The target is a bacterial DGC domain protein: MKDCQDKLLVYACSGCSSAAQTANNIALKMDREDVAEMSCIAGVGGDVKPLVKTATSGRPIIAIDGCPLHCAKHCLARHDVSPEWHVDLSTYAIKKQKGVDPDPEEVDRTYTLLIREMPKQMND

The starting nanobody (both chains are numbered sequentially): QLQLVESGGGLVQAGGSLRLSCTASGSIAIAGWFRQGPGKEREFVALIIWKTANATYVDSVKGRFTISRDNAKNTLYLQMNSLKSEDTAVYYCAALHRRNGLKLYWGKGTRVTVSS

Structure prediction before any mutation:
């Protein structure tokens, strides 16, 4: 049995839109606050062996997508990995805007909502 | 594995104060307090990010309750001031383990009764 010595993994889509970058910034905040360990979704999607090994390790996963295309979820699904919690930011009223950077206040507000929701979602 | 033990509950008159404690047996990523009043669903009260001490509260307790933690004692606190009868509930400590963050661990609860 693979050990579970490391914390929760978080993956985020990393596209160019404001919504995709909001997802990325939320995952970074989770990592920097020791809530989760962020790993590289591009490596999973590109079948890079050590990154696929991390994704298939049996560690619990949050996947954060900026829009309904669900790119992060699809990258994981290529390797038969289903996240324990899948977040689609379009359901949080995050507007997808091309050519626009994420709004830092929106990132912080959304992060706070997800952190508050996390305990409620995972055990009841 | 995370074991959580609450203490500090009791009977207090409206307007009074209580401090709840919750001692944990392992590494915490996020910790918080929930409560269940008579005939009600369990509700969120407050949470704290263990590393940064950043706190979030339900609106009904803002300004009256303060969540904090003592890293050296691995202990979570809830300071409850200006207590109201609607604060009467069983208060539960809850935490996400730093190494298994999707499993939420619960204490057994401590009863708080606010009399008028």
């Amino acid at each position: 049995m693979k050990d579970c010595q490391d914390k929760l993994l978080v993956y985020a889509c990393s596209g160019c839109s404001s919504a995709a970058q909001t997802a990325n910034n939320i995952a970074l905040k989770m990592d920097r606050e020791d809530v989760a360990e962020m790993s590289c979704i591009a490596g999973v999607g590109g079948d890079v062996k050590p990154l696929v090994k991390t994704a298939t390790s049996g560690r619990p996963i949050i996947a954060i997508d900026g829009c309904p295309l669900h790119c992060a979820k699809h990258c994981l699904a290529r390797h038969d990995v289903s996240p324990e919690w899948h977040v689609d930011l379009s359901t949080y009223a995050i507007k997808k805007q091309k050519g626009v950077d994420p709004d830092p206040e929106e990132v912080d507000r959304t992060y706070t909502l997800l952190i508050r929701e996390m305990p409620k979602q995972m055990n009841d | 594995q995370l074991q959580l033990v609450e203490s500090g509950g009791g009977l207090v008159q409206a307007g009074g104060s209580l401090r709840l404690s919750c001692t944990a047996s392992g590494s915490i990523a996020i910790a918080g307090w929930f409560r269940q009043g008579p005939g009600k669903e369990r509700e969120f009260v407050a949470l704290i990010i263990w590393k940064t001490a950043n706190a979030t509260y339900v609106d009904s307790v803002k300004g009256r309750f303060t969540i904090s933690r003592d890293n050296a004692k691995n202990t979570l606190y809830l300071q409850m001031n200006s207590l109201k009868s609607e604060d009467t509930a069983v208060y539960y400590c809850a935490a996400l383990h730093r190494r298994n963050g999707l499993k939420l661990y619960w204490g057994k609860g401590t009863r708080v009764t606010v009399s008028s």

Every structure and every effect on binding below was computed rather than measured, and reflects how a prediction model judged the interface.

## Tryptophan at position 98

R98W made no appreciable difference to predicted affinity, so the starting design remained the current lead. The binder's Arg98 had formed a salt bridge with the target's Asp34 while sitting near the like charge of Lys7. Tryptophan instead lay against the target's Lys7, Leu8 and Val35. The added packing and relief from repulsion may have offset the lost salt bridge.

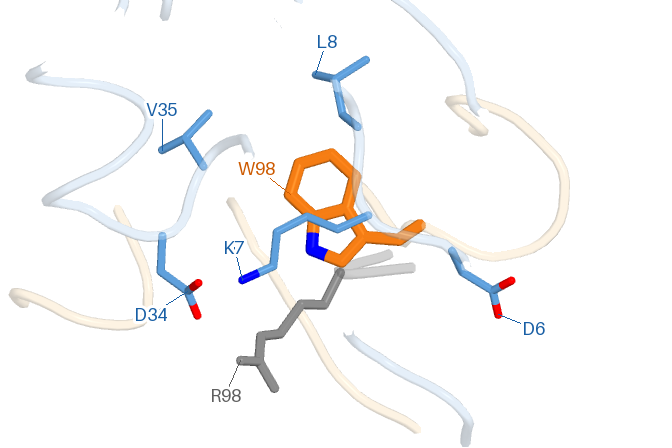
R98W near target Lys7, Leu8, Asp34 and Val35, with the old binder overlaid on the new pose, the old side chain gray, the new one orange and target residues blue. Dashes in these pictures mark polar contacts in a single prediction; a bond that most other predictions lack is treated as absent in the text.

## Lysine at position 102

L102K brought a large predicted gain and became the current lead. Leucine had touched the target's Leu8, Pro60, Glu84 and Met122. Lysine kept the Pro60 contact and reached Asp6 to form a salt bridge, suggesting that a long, positive side chain suited this acidic loop residue. Elsewhere, the binder's Leu47 traded target Arg116 for Pro119, and its Ile49 reached target Tyr111.

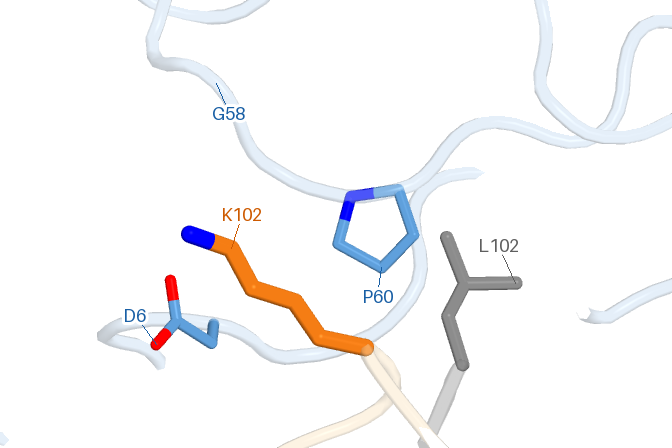
L102K beside target Asp6, Gly58 and Pro60, with the old binder overlaid on the new pose.

## Aspartate at position 51

K51D was predicted to weaken binding sharply and was dropped. The binder's Lys51 had hydrogen-bonded to the backbone of target Arg32 and rested against Glu33. The variant could not be placed reliably on the target, so its contacts are unknown. Repulsion between the new aspartate and the target's Glu33 and Asp34 is a plausible cause.

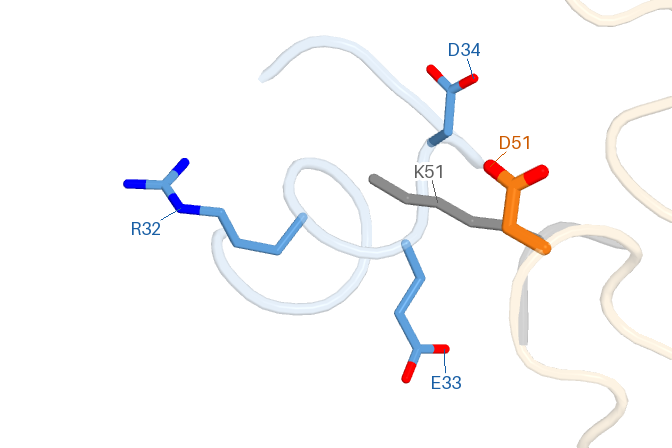
K51D near target Arg32, Glu33 and Asp34, with the variant overlaid on the earlier design's pose.

## Histidine at position 52

The predicted effect of T52H was negative, and threonine stayed. It had leaned against Glu33, on a target helix, whereas histidine hydrogen-bonded to that residue. The binder's Ile49 lost touch with Glu33, although its Thr56 and Asn100 gained contacts with target Arg116 and Gln5, respectively. The bulkier ring may have disturbed the local fit.

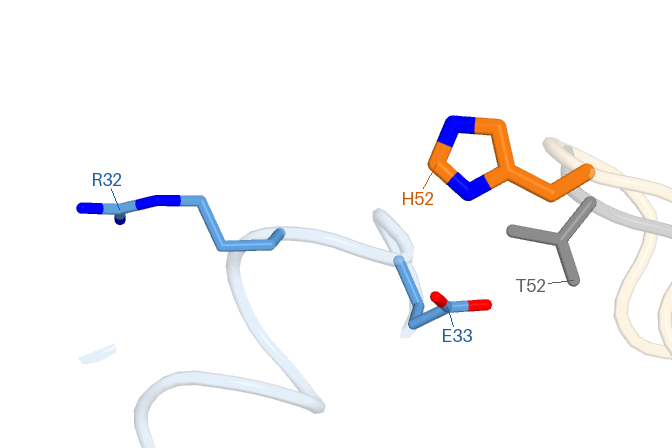
T52H beside target Arg32 and Glu33.

## Asparagine at position 99

R99N was expected to enhance affinity, and it joined L102K in the current lead. Asparagine preserved the backbone hydrogen bonds to the target's Asp6 and Lys7 but gave up arginine's packing and salt bridge with Asp3. The contacts do not explain the gain, though they suggest that the salt bridge was dispensable.

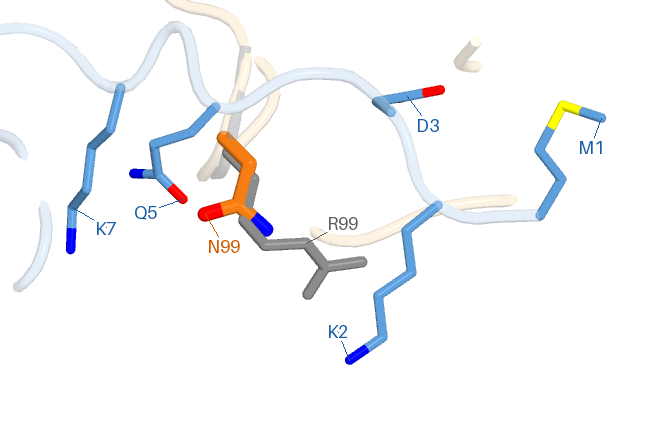
R99N near target Asp3, Gln5 and Lys7.

## Threonine at position 102

K102T produced a large predicted loss, so lysine was kept. In the current lead, Lys102 lay against target Asp6 and Pro60, by now without the salt bridge. The shorter threonine reached only Pro60. The binder's Asn99 also lost its backbone hydrogen bond to target Lys7, while its Leu96 picked up target Met118. Both leucine and threonine missed Asp6, so reaching that residue probably mattered.

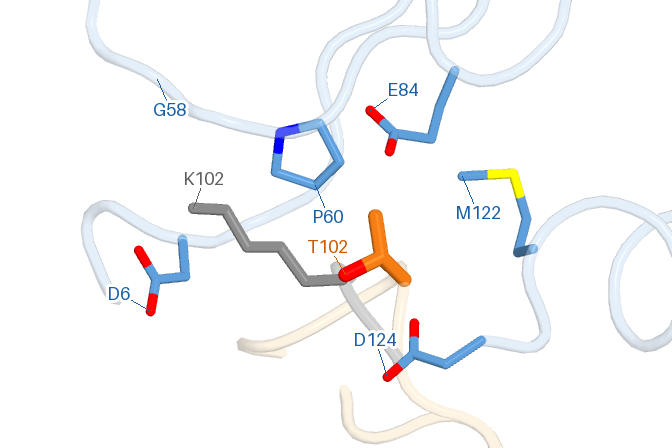
K102T among target residues including Asp6, Pro60, Glu84 and Met122.

## Phenylalanine at position 104

L104F was predicted to strengthen binding and was added to the current lead. Leucine had contacted only the target's Pro119. Phenylalanine covered both Met118 and Pro119 on the target helix, and its backbone hydrogen-bonded to that of Met122. The broader ring likely made better use of this hydrophobic patch. Meanwhile, the binder's Ile49 exchanged target Tyr111 for Val35.

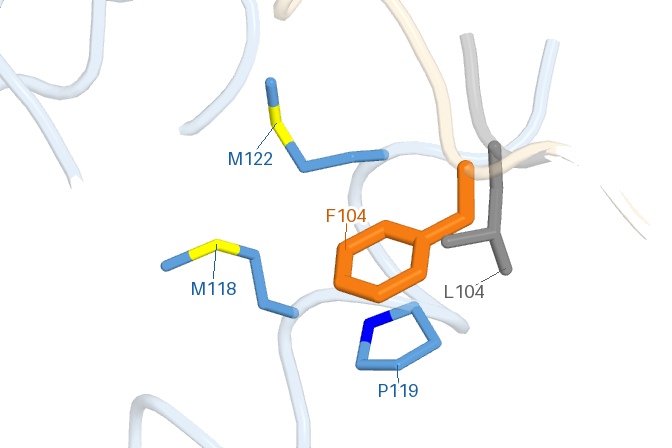
L104F beside target Met118, Pro119 and Met122.

## Valine at position 100

N100V was expected to reduce affinity and was not carried forward. Asparagine had only grazed the target's Asp6 and Lys7, and valine just brushed Asp6, so the contacts explain little. A branched, hydrophobic residue may have been a poor match for the binder's loop at this point.

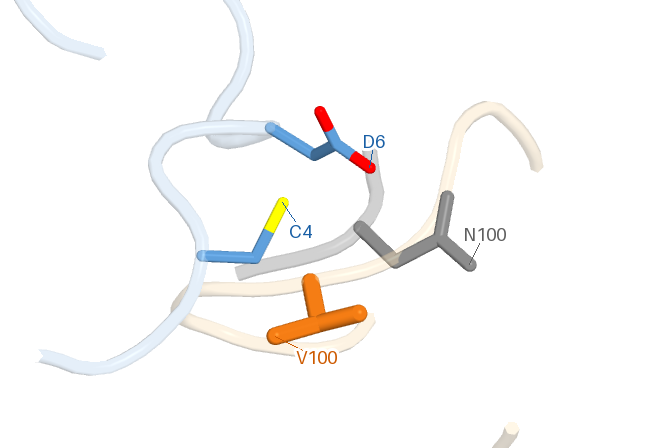
N100V near target Cys4 and Asp6.

## Tyrosine at position 29

With A29Y, the predicted effect was strongly negative, and alanine stayed. That small side chain had scarcely reached the target's Asp34 and Val35. Tyrosine pressed against target Lys7, Leu8 and Val35 and hydrogen-bonded to the backbones of Leu8 and Val35.

The binder's Ile49, Thr52 and Thr56 gained contacts too, but its Ile30 lost target Val35 and Ile115, and its Leu47 lost target Arg116. The large ring apparently made room for itself at the expense of existing packing.

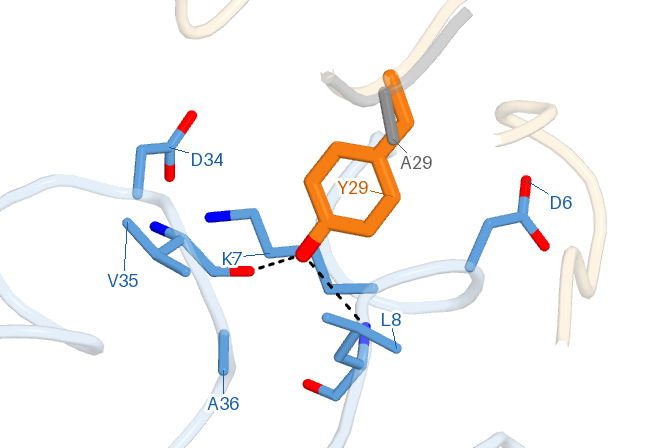
A29Y near target Lys7, Leu8, Asp34 and Val35, with the old binder overlaid on the new pose.

## Tryptophan at position 104

F104W left predicted binding about the same, and the current lead kept phenylalanine. Tryptophan still covered target Met118 and Pro119, but the backbone hydrogen bond to Met122 disappeared, while the binder's Lys51 gained a salt bridge with target Asp34. Either aromatic ring seemed able to serve this patch.

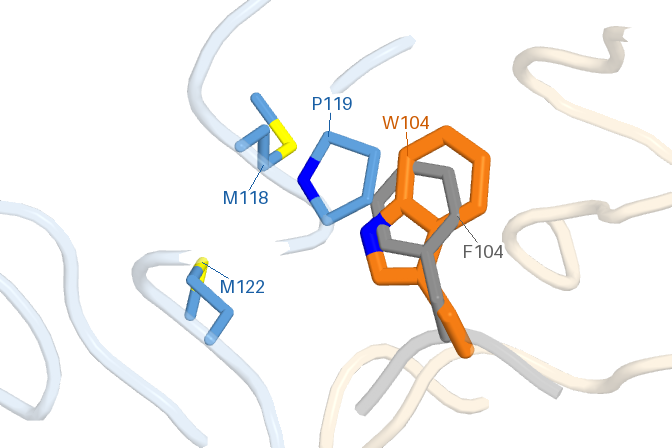
F104W beside target Met118, Pro119 and Met122.

## Methionine at position 30

I30M was predicted to be neutral and was not adopted. Like isoleucine, methionine nestled against the target's Val35, Ile115 and Met118, which probably explains the tie. Elsewhere, the binder's Arg98 added a hydrogen bond to the backbone of target Asp34, and its Leu47 lost contact with target Arg116.

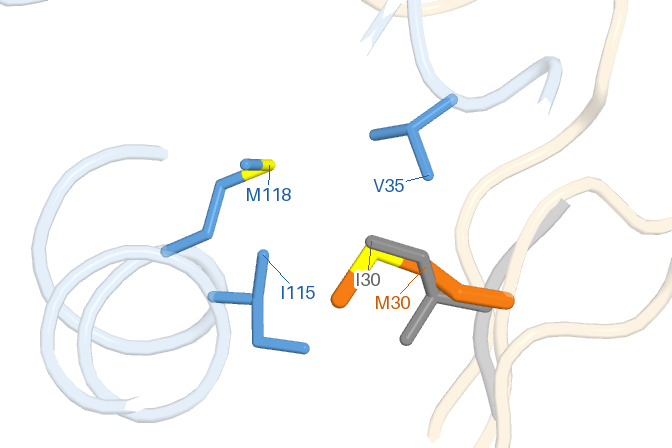
I30M among target Val35, Ile115 and Met118.

## Lysine at position 98

Neither a gain nor a loss was predicted for R98K, so arginine remained. Lysine reproduced the contact and salt bridge with target Asp34, as befits a substitution that conserves charge. The binder's Lys51 also paired with Asp34, while its Ile49 lost touch with target Val35.

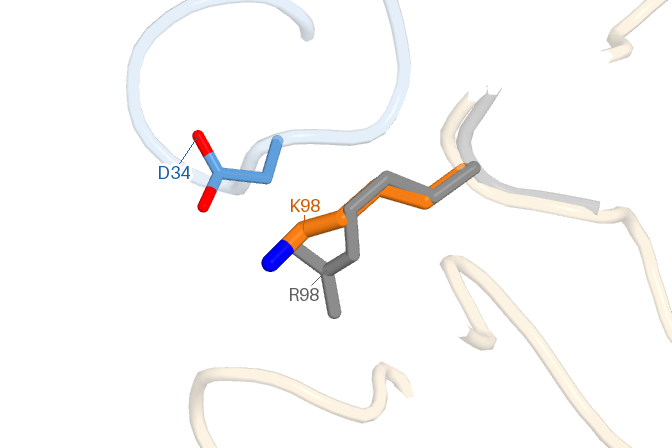
R98K beside target Asp34.

## Tyrosine at position 99

N99Y had little effect on expected affinity, leaving the current lead unchanged. Asparagine had touched target Cys4 and shared a backbone hydrogen bond with Lys7. Tyrosine retained these, adding contact with Asp3 and a backbone bond to Asp6, while the binder's Lys51 lost contact with target Asp34. Backbone pairing persisted with every residue tried here, which may be why such different side chains could tie.

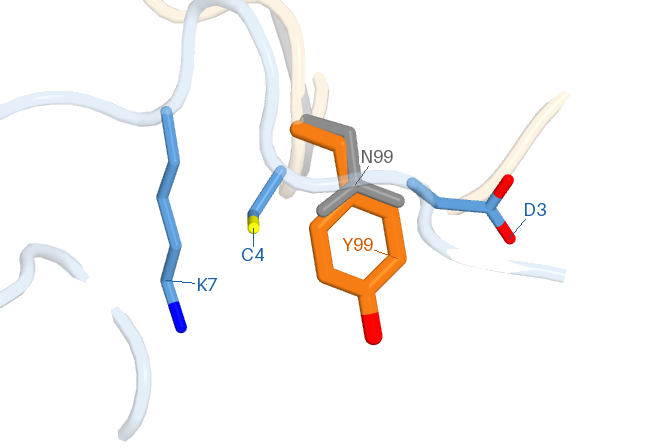
N99Y near target Asp3, Cys4 and Lys7.

## Leucine at position 30

Predicted affinity held roughly steady with I30L, and isoleucine was retained. Leucine kept target Ile115 but lost Val35 and Met118, and the binder's Ile49 traded target Val35 and Ile115 for Tyr111. The contacts do not reveal why this sparser packing carried no clear cost.

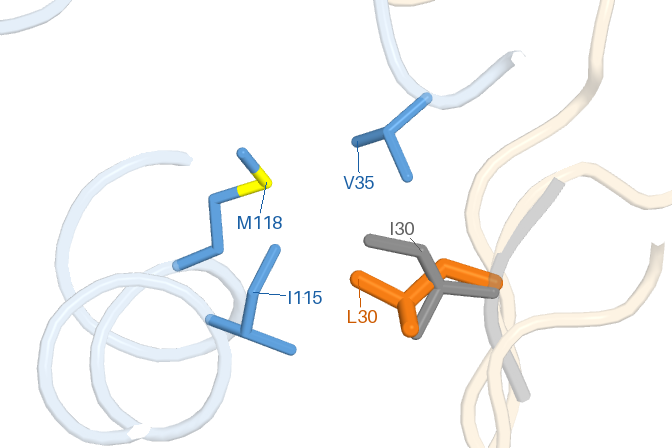
I30L among target Val35, Ile115 and Met118.

## Asparagine at position 52

The predicted effect of T52N was neutral, so threonine stayed. Asparagine replaced packing against target Glu33 with a hydrogen bond, and other contacts held. Histidine had also bonded to Glu33 yet fared worse, which points to its size or shape as the likelier problem.

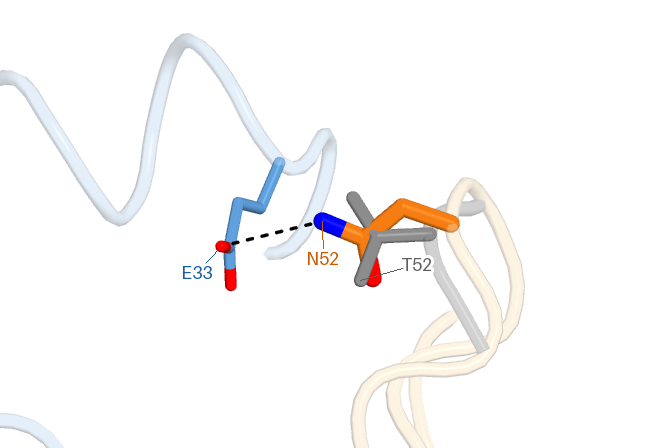
T52N beside target Glu33.

## Arginine at position 100

N100R was expected to leave affinity essentially unchanged and was not kept. Where asparagine had skimmed target Asp6 and Lys7, arginine lay against Gln5 and hydrogen-bonded to it. The binder's Lys102 and Lys103 also reached target Glu84 and Asp124, respectively. Set beside the valine result, this suggests that the position preferred polar residues but gained little from extra contacts.

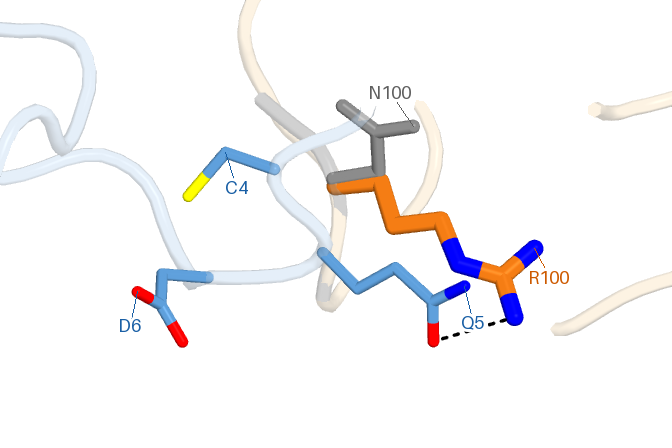
N100R near target Cys4, Gln5 and Asp6.

## What the predictions favor

The best design combined R99N, L102K and L104F, for a large predicted gain over the start.

Its sequence: QLQLVESGGGLVQAGGSLRLSCTASGSIAIAGWFRQGPGKEREFVALIIWKTANATYVDSVKGRFTISRDNAKNTLYLQMNSLKSEDTAVYYCAALHRNNGKKFYWGKGTRVTVSS

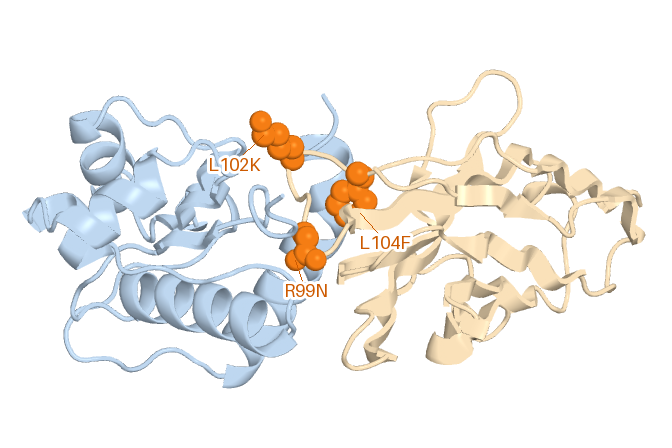
The final complex, with the target pale blue, the binder pale orange and the side chains changed by R99N, L102K and L104F as orange spheres.

The predictions favor a binder that covers the target's hydrophobic Val35, Ile115, Met118 and Pro119. That calls for an aromatic ring at binder position 104 and a nonpolar side chain at 30, where isoleucine, methionine and leucine all served, supported by the binder's Phe34, Leu47 and Ile49.

Around this patch, they favor lysine at binder position 102 to reach target Asp6, and at 51 beside target Arg32, Glu33 and Asp34. Binder positions 99 and 101 pair backbone to backbone with the target's loop at Asp6 and Lys7, with asparagine or tyrosine preferred over arginine at 99. A small polar residue suits binder position 52 and a polar one suits 100, while 98 accepts arginine, lysine or tryptophan.

The binder substitutions to avoid, by these predictions, are above all aspartate at 51, leucine or threonine at 102 and a bulky tyrosine at 29, followed by histidine at 52 and valine at 100.